Designing a minibinder for a fish Cenp-F domain protein

The target was a Centromere protein Cenp-F N-terminal domain-containing protein from teleost fish, possibly just one domain of it. The site covered two helical stretches and their connecting loop, with leucines and aromatic side chains set among charged ones.

Target sequence: MSASLSEETELIEKHEEILGRRAELLEQMESCREQQKIQRRQQLKECEAARLRNATLLQDLQKTEDRLRGRPLPHPNLLTLETRYWASVEEFIPAWERFLLGKGPHPAHSPGQPPRRAKQGLPPRPKPRTAR

The starting binder, 88 residues in five helices: MERTLEFFRSDPDREVLEEFVEIHIFGPLFEIVEDDPELIEVAETLKDIMLEALENDADEEVLEYTMKFVFYAARHQEEKLEEYLDSQ

The predicted pose of the binder on its target:
Amino acid sequence: MSASLSEETELIEKHEEILGRRAELLEQMESCREQQKIQRRQQLKECEAARLRNATLLQDLQKTEDRLRGRPLPHPNLLTLETRYWASVEEFIPAWERFLLGKGPHPAHSPGQPPRRAKQGLPPRPKPRTAR
Amino acid sequence: MERTLEFFRSDPDREVLEEFVEIHIFGPLFEIVEDDPELIEVAETLKDIMLEALENDADEEVLEYTMKFVFYAARHQEEKLEEYLDSQ
Repeated sequence: MSASLSEETELIEKHEEILGRRAELLEQMESCREQQKIQRRQQLKECEAARLRNATLLQDLQKTEDRLRGRPLPHPNLLTLETRYWASVEEFIPAWERFLLGKGPHPAHSPGQPPRRAKQGLPPRPKPRTAR
Repeated sequence: MERTLEFFRSDPDREVLEEFVEIHIFGPLFEIVEDDPELIEVAETLKDIMLEALENDADEEVLEYTMKFVFYAARHQEEKLEEYLDSQ
């Protein structure tokens, strides 16, 4: 009966090992679940912050519109001028797309680049918008 | 204007987007309104709004409205706007 007793001892040791492994796994699951809760709360907080910033930007646009609304506009043919304005901007997009694909030079550094606005002496303005 | 929005949707490097915006959207606007201090302040405000929107991944609606107001501001100097466009 010595082989049977040895088998029983091995089963007890295996059972204790399984219980230890189970305890470790349960602890890991609890830690993972807690981290998931933290990540979800952070994601919700970031989403709410993004929505508030977007609303602030729309409010700033409304204030800018109010500043412009008090000025008279002389002409009804806005669609033609607006189309021309954005066509003149969009003319440069292919050069920037080629640069981004690695197929062309940086458009701001190329000879014959489009005219820039006349503020070469102005420093860049670091201006973070207020967080709300 | 749809082509510009498509470019923004392609999600290029943000530094590239901001440089494109400063040079090609606001550079012309500042040239067009350079004689009107009130319009210069408007143009600076619109630039700040647009750059902040790009930095914060704001909704496309914000970008689209800002672009409409860029043109609206330029139109307050309609003669200079037409001269600029005719010279292009």

Every structure and effect described here was computed, with nothing measured in a lab. Each trial made one substitution in the best design so far, and only those described as kept were carried forward.

Trial 1. The T66W variant's predicted affinity stayed level with the starting design's. In binder helix 4, threonine only grazed target L61, whereas tryptophan rested against it. Binder F69 lost its own contact with that leucine, which may have offset any gain.

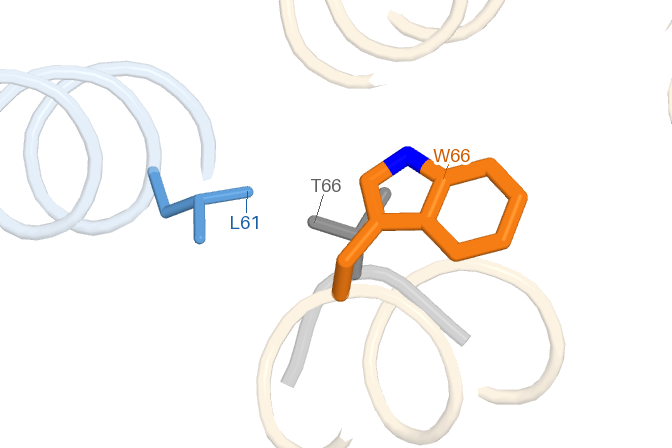
T66W beside target L61, with the old side chain in gray, the new one in orange and target residues in blue. In every panel, a dashed line is a polar contact in that particular model; the text follows the consensus of the predictions, so the two can differ.

Trial 2. When H24F was modeled, the complex was destabilized. This helix 2 histidine had lain against target F92, W96 and P114 and hydrogen-bonded to W96. Phenylalanine's side chain cannot make that bond, a plausible cause, although the variant could not be placed reliably on the target.

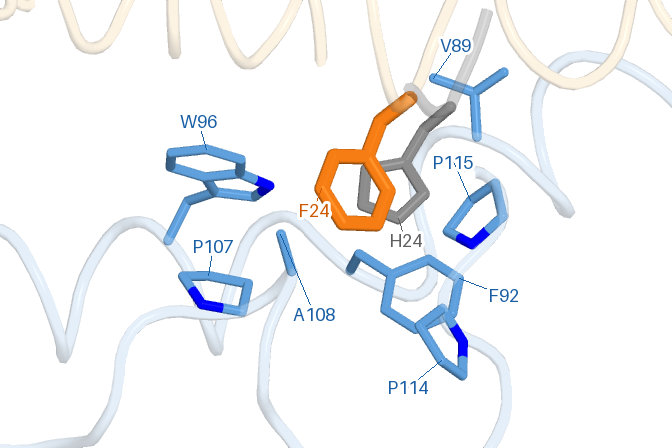
H24F with target residues including V89, F92 and W96.

Trial 3. For F71T, the predicted consequence was improved binding. In helix 4, phenylalanine had touched target L81, E82 and Y85, while threonine touched only E82. Elsewhere, binder T4 reached target W86, binder I25 reached target V89, and binder L29 gained a backbone hydrogen bond with target Y85. Removing the ring may have let the surfaces settle together. F71T was kept.

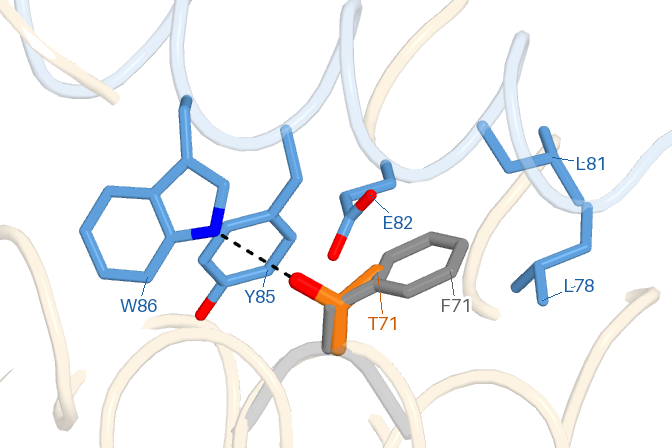
F71T among target L78, L81, E82, Y85 and W86.

Trial 4. Relative to the best design so far, F7D was predicted to strongly disfavor complex formation. The helix 1 phenylalanine had covered target I93, E97 and L100. No dependable bound structure emerged, but aspartate would presumably leave that greasy patch uncovered and repel the glutamate.

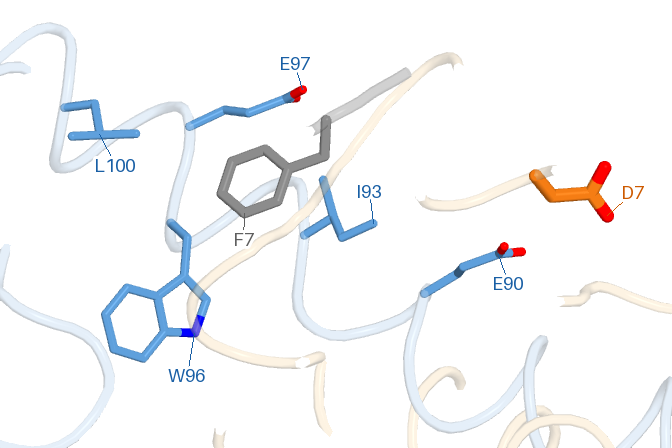
F7D laid onto the earlier design's pose, with target E90, I93, W96, E97 and L100.

Trial 5. The N56H variant was expected to bind about as tightly as the best design so far. Asparagine and histidine both leaned on target R53 from helix 3, so one polar side chain apparently stood in for the other.

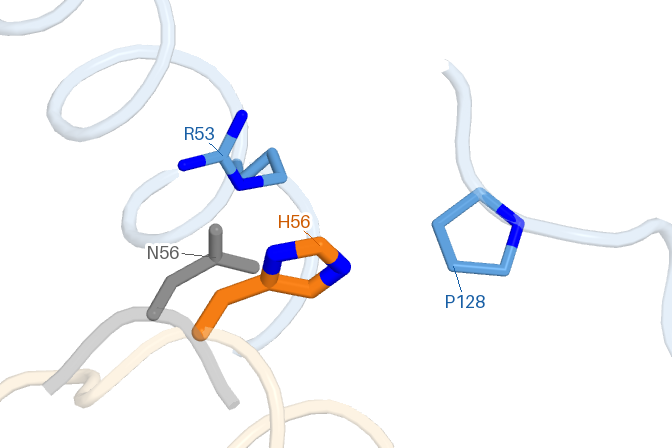
N56H with target R53 and P128.

Trial 6. Between the best design so far and the F69L variant, the better predicted binder was the variant. Leucine in helix 4 retained phenylalanine's contacts with target L61 and E65 and added T64. Binder E61, Y65 and Y72 also picked up target L58, E65 and R69, respectively, suggesting that a smaller hydrophobic side chain let the helices fit more closely. F69L was kept.

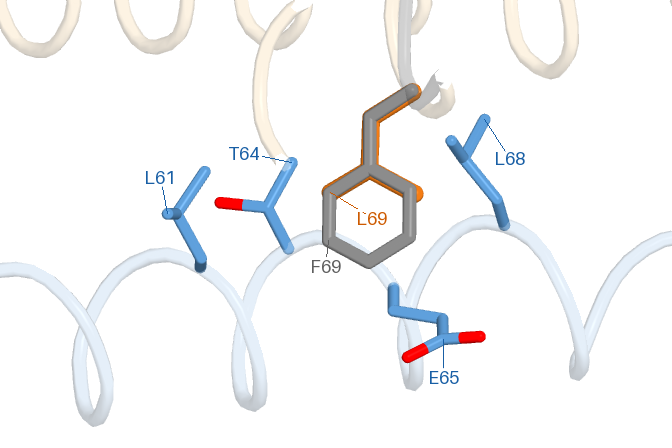
F69L facing target L61, T64, E65 and L68.

Trial 7. The L69H variant's predicted affinity sank below that of the best design so far. Histidine held on to target E65 but lost L61 and T64, and binder E61 and Y65 gave up their new packing. A polar ring probably suited this partly greasy spot less well than leucine.

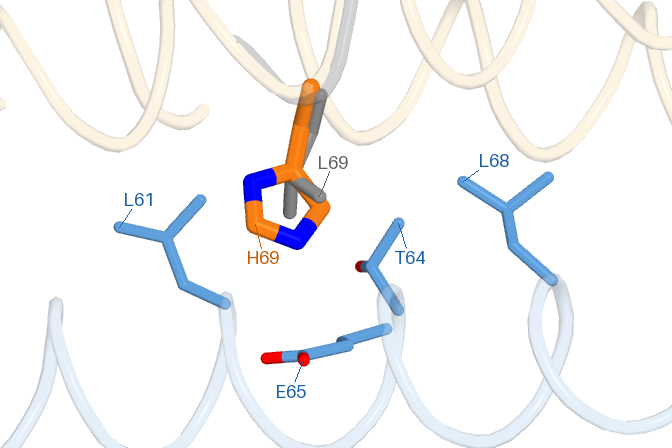
L69H facing target L61, T64, E65 and L68.

Trial 8. When H24T was modeled, the complex was about as stable as before. Threonine traded histidine's packing against target W96 for V89, still touched F92, and hydrogen-bonded to Q113 as well as W96. Alongside H24F, this suggested that the bond to target W96 mattered more than having a ring.

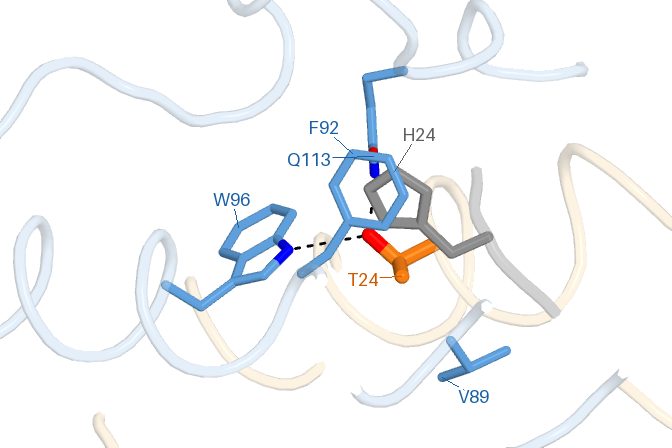
H24T with target V89, F92, W96 and Q113.

Trial 9. With D59T, the prediction was that binding held. In the loop before binder helix 4, threonine reproduced aspartate's packing and hydrogen bonds with target N54, so the negative charge appeared dispensable.

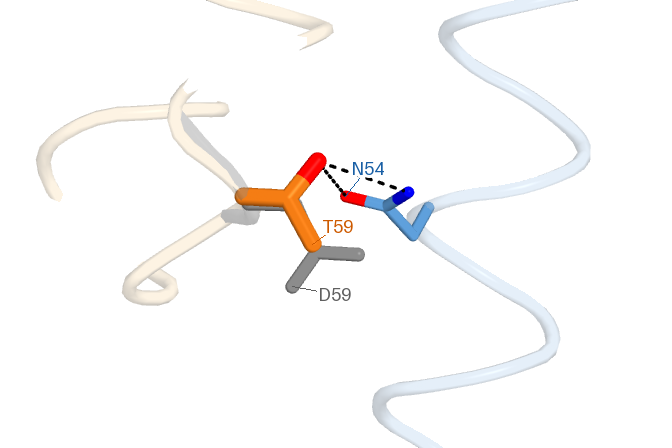
D59T beside target N54.

Trial 10. Relative to the best design so far, T4L seemed to leave modeled complex formation unaffected. In helix 1, leucine spread from target W86 onto V89, E90 and I93, but gave up threonine's side-chain hydrogen bond to E90. The two changes may have balanced.

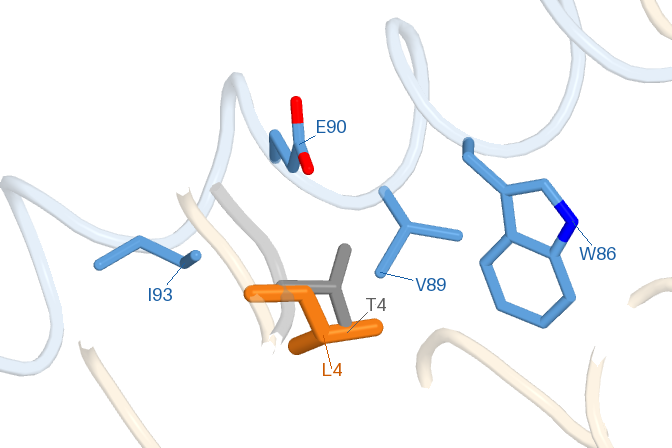
T4L with target W86, V89, E90 and I93.

Trial 11. The F20A variant was expected to bind roughly as tightly as the best design so far. The helix 2 ring had touched target V89, I93 and W96, and alanine reached only W96. The contacts did not explain why that loss was tolerated.

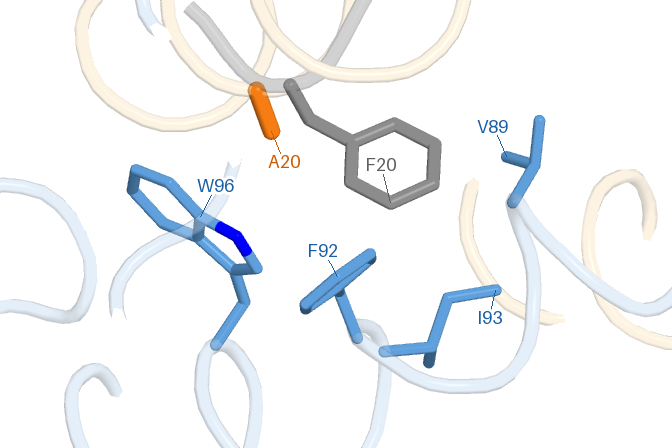
F20A with target V89, F92, I93 and W96.

Trial 12. Of the T71L variant and the best design so far, the latter was the better predicted binder. Threonine by now touched target E82, Y85 and W86, whereas leucine missed W86. The contacts that binder T4 and L29 had gained in trial 3 also vanished, again suggesting that hydrophobic bulk here held the surfaces apart.

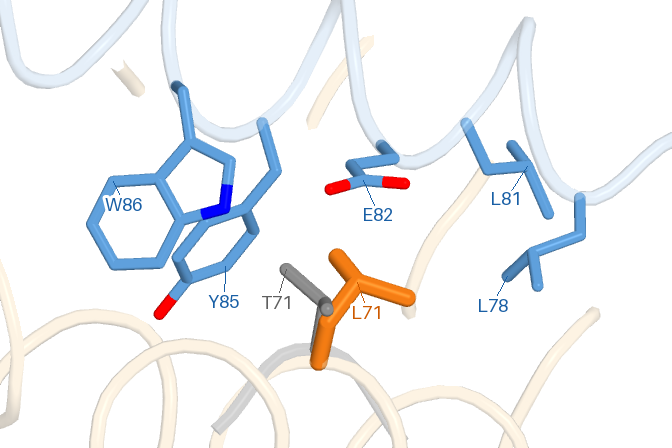
T71L among target L78, L81, E82, Y85 and W86.

Trial 13. The D59E variant's computed affinity stayed level with the best design so far. The longer glutamate lost the loop's side-chain hydrogen bond to target N54, but the packing and backbone bond remained and apparently sufficed.

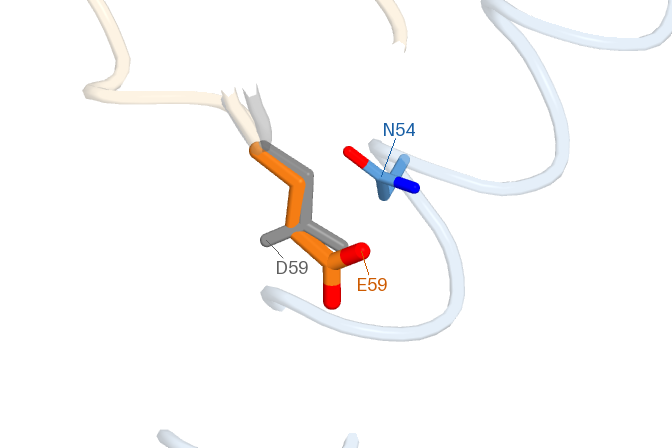
D59E beside target N54.

Trial 14. Modeling I49W gave a less stable complex. In helix 3, tryptophan added target L57 to isoleucine's contacts with D60 and L61. However, binder L46 and E52 came away from target T64 and L57, respectively, so the large ring may have displaced its neighbors.

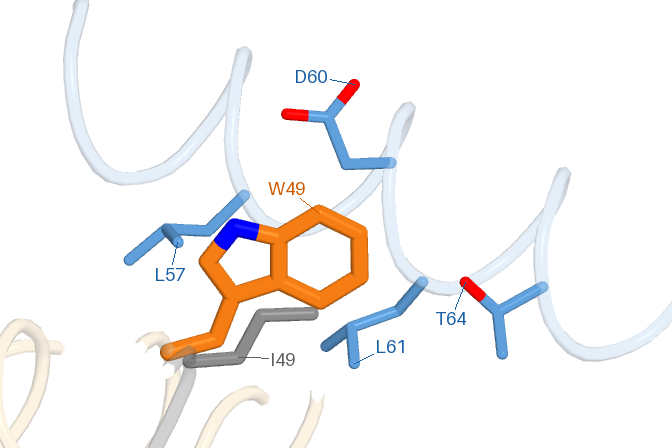
I49W with target L57, D60, L61 and T64.

Trial 15. For L39M, the computed result was that binding held. Methionine in helix 3 preserved leucine's contact with target R71 and added L68. Other contacts came and went, with no evident net benefit.

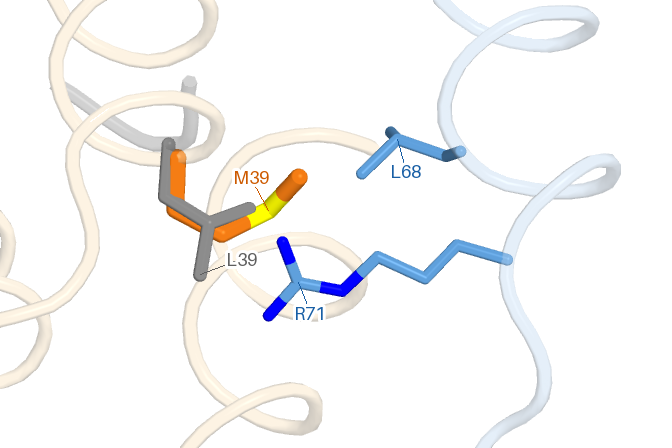
L39M beside target L68 and R71.

Trial 16. Relative to the best design so far, R75A was predicted to favor complex formation. The helix 4 arginine had lain against target L73 and L78 and hydrogen-bonded to the backbone of target H75; alanine merely brushed the two leucines. Binder M67 and T71 gained hydrogen bonds with target W86, though some packing was lost. Perhaps fitting a long, charged side chain beside the target's loop had cost more than its contacts repaid. R75A was kept.

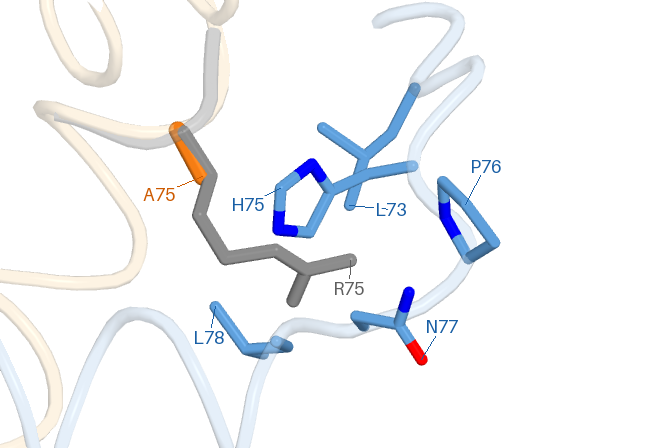
R75A with target L73, H75, P76, N77 and L78.

Trial 17. The E52M variant was expected to bind about as tightly as the best design so far. Both helix 3 side chains rested on target L57, suggesting that glutamate's carbon stem already supplied the useful contact.

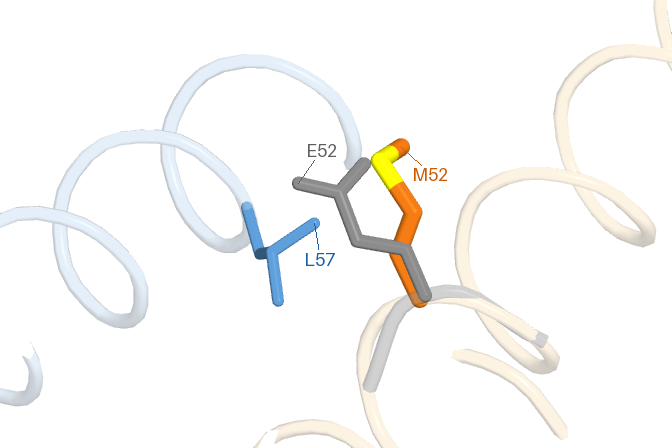
E52M beside target L57.

Trial 18. Between the best design so far and the R3N variant, neither was predicted to bind better. Asparagine in helix 1 retained the packing and backbone hydrogen bond with target E90, but lost arginine's contact with I93 and salt bridge to E97. Water competes for such charge pairs, which may be why this one counted for little.

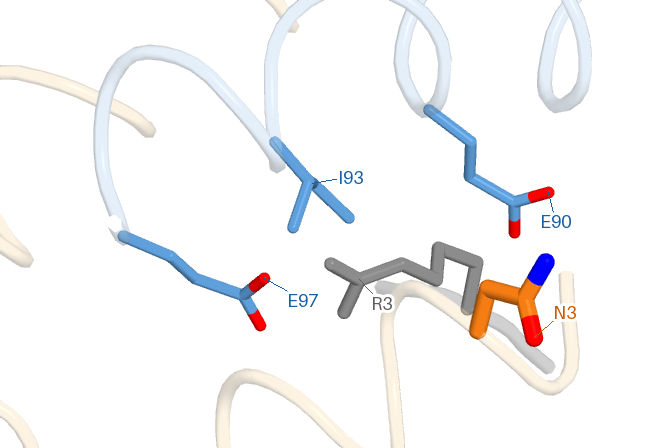
R3N with target E90, I93 and E97.

Trial 19. The Y65K variant's predicted affinity remained level with the best design so far. The helix 4 tyrosine had touched target L61, Q62 and E65 and hydrogen-bonded to E65, while lysine only skimmed L58 and L61. The contacts left this tolerance unexplained.

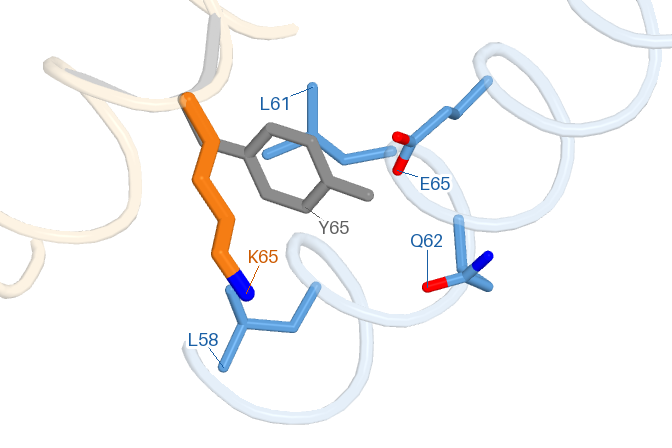
Y65K with target L58, L61, Q62 and E65.

The best design overall came from trial 16 and combined F69L, F71T and R75A, all in helix 4. It was predicted to bind far better than the start, with a confidently modeled interface.

Final sequence: MERTLEFFRSDPDREVLEEFVEIHIFGPLFEIVEDDPELIEVAETLKDIMLEALENDADEEVLEYTMKLVTYAAAHQEEKLEEYLDSQ

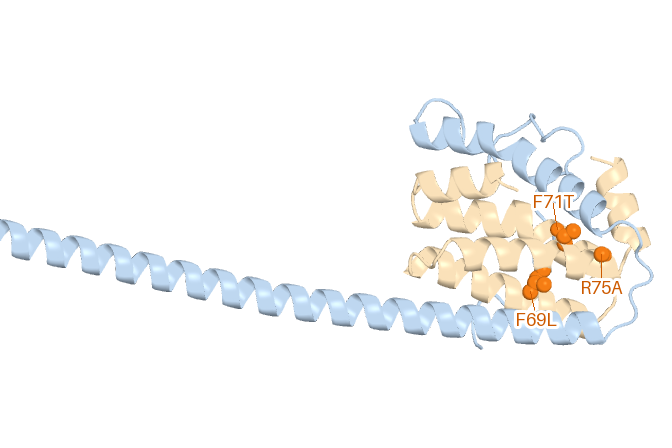
The whole final complex, with the target in pale blue, the binder in pale orange and the side chains changed by F69L, F71T and R75A as orange spheres.

The predictions favored a binder that covered both target helices with modest side chains along its own helix 4. That meant leucine at binder position 69 against target L61 and E65, a small polar threonine at 71 near target E82 and W86, and alanine at 75 beside the target's loop. Each was smaller than the residue it replaced. On either side, the predictions favored hydrophobic binder F7 over target I93 and L100, a hydrogen-bonding histidine or threonine at binder position 24 for target W96, and the compact binder I49 against target L61.

They disfavored aspartate at binder position 7 most strongly, along with phenylalanine at 24, tryptophan at 49, either ring tried at 69, bulky hydrophobic residues at 71 and arginine at 75. Binder positions 3, 4, 20, 39, 52, 56, 59, 65 and 66 tolerated the substitutions tried. Overall, the predictions seemed to favor side chains that left their neighbors room to meet the target, even at the cost of their own contacts.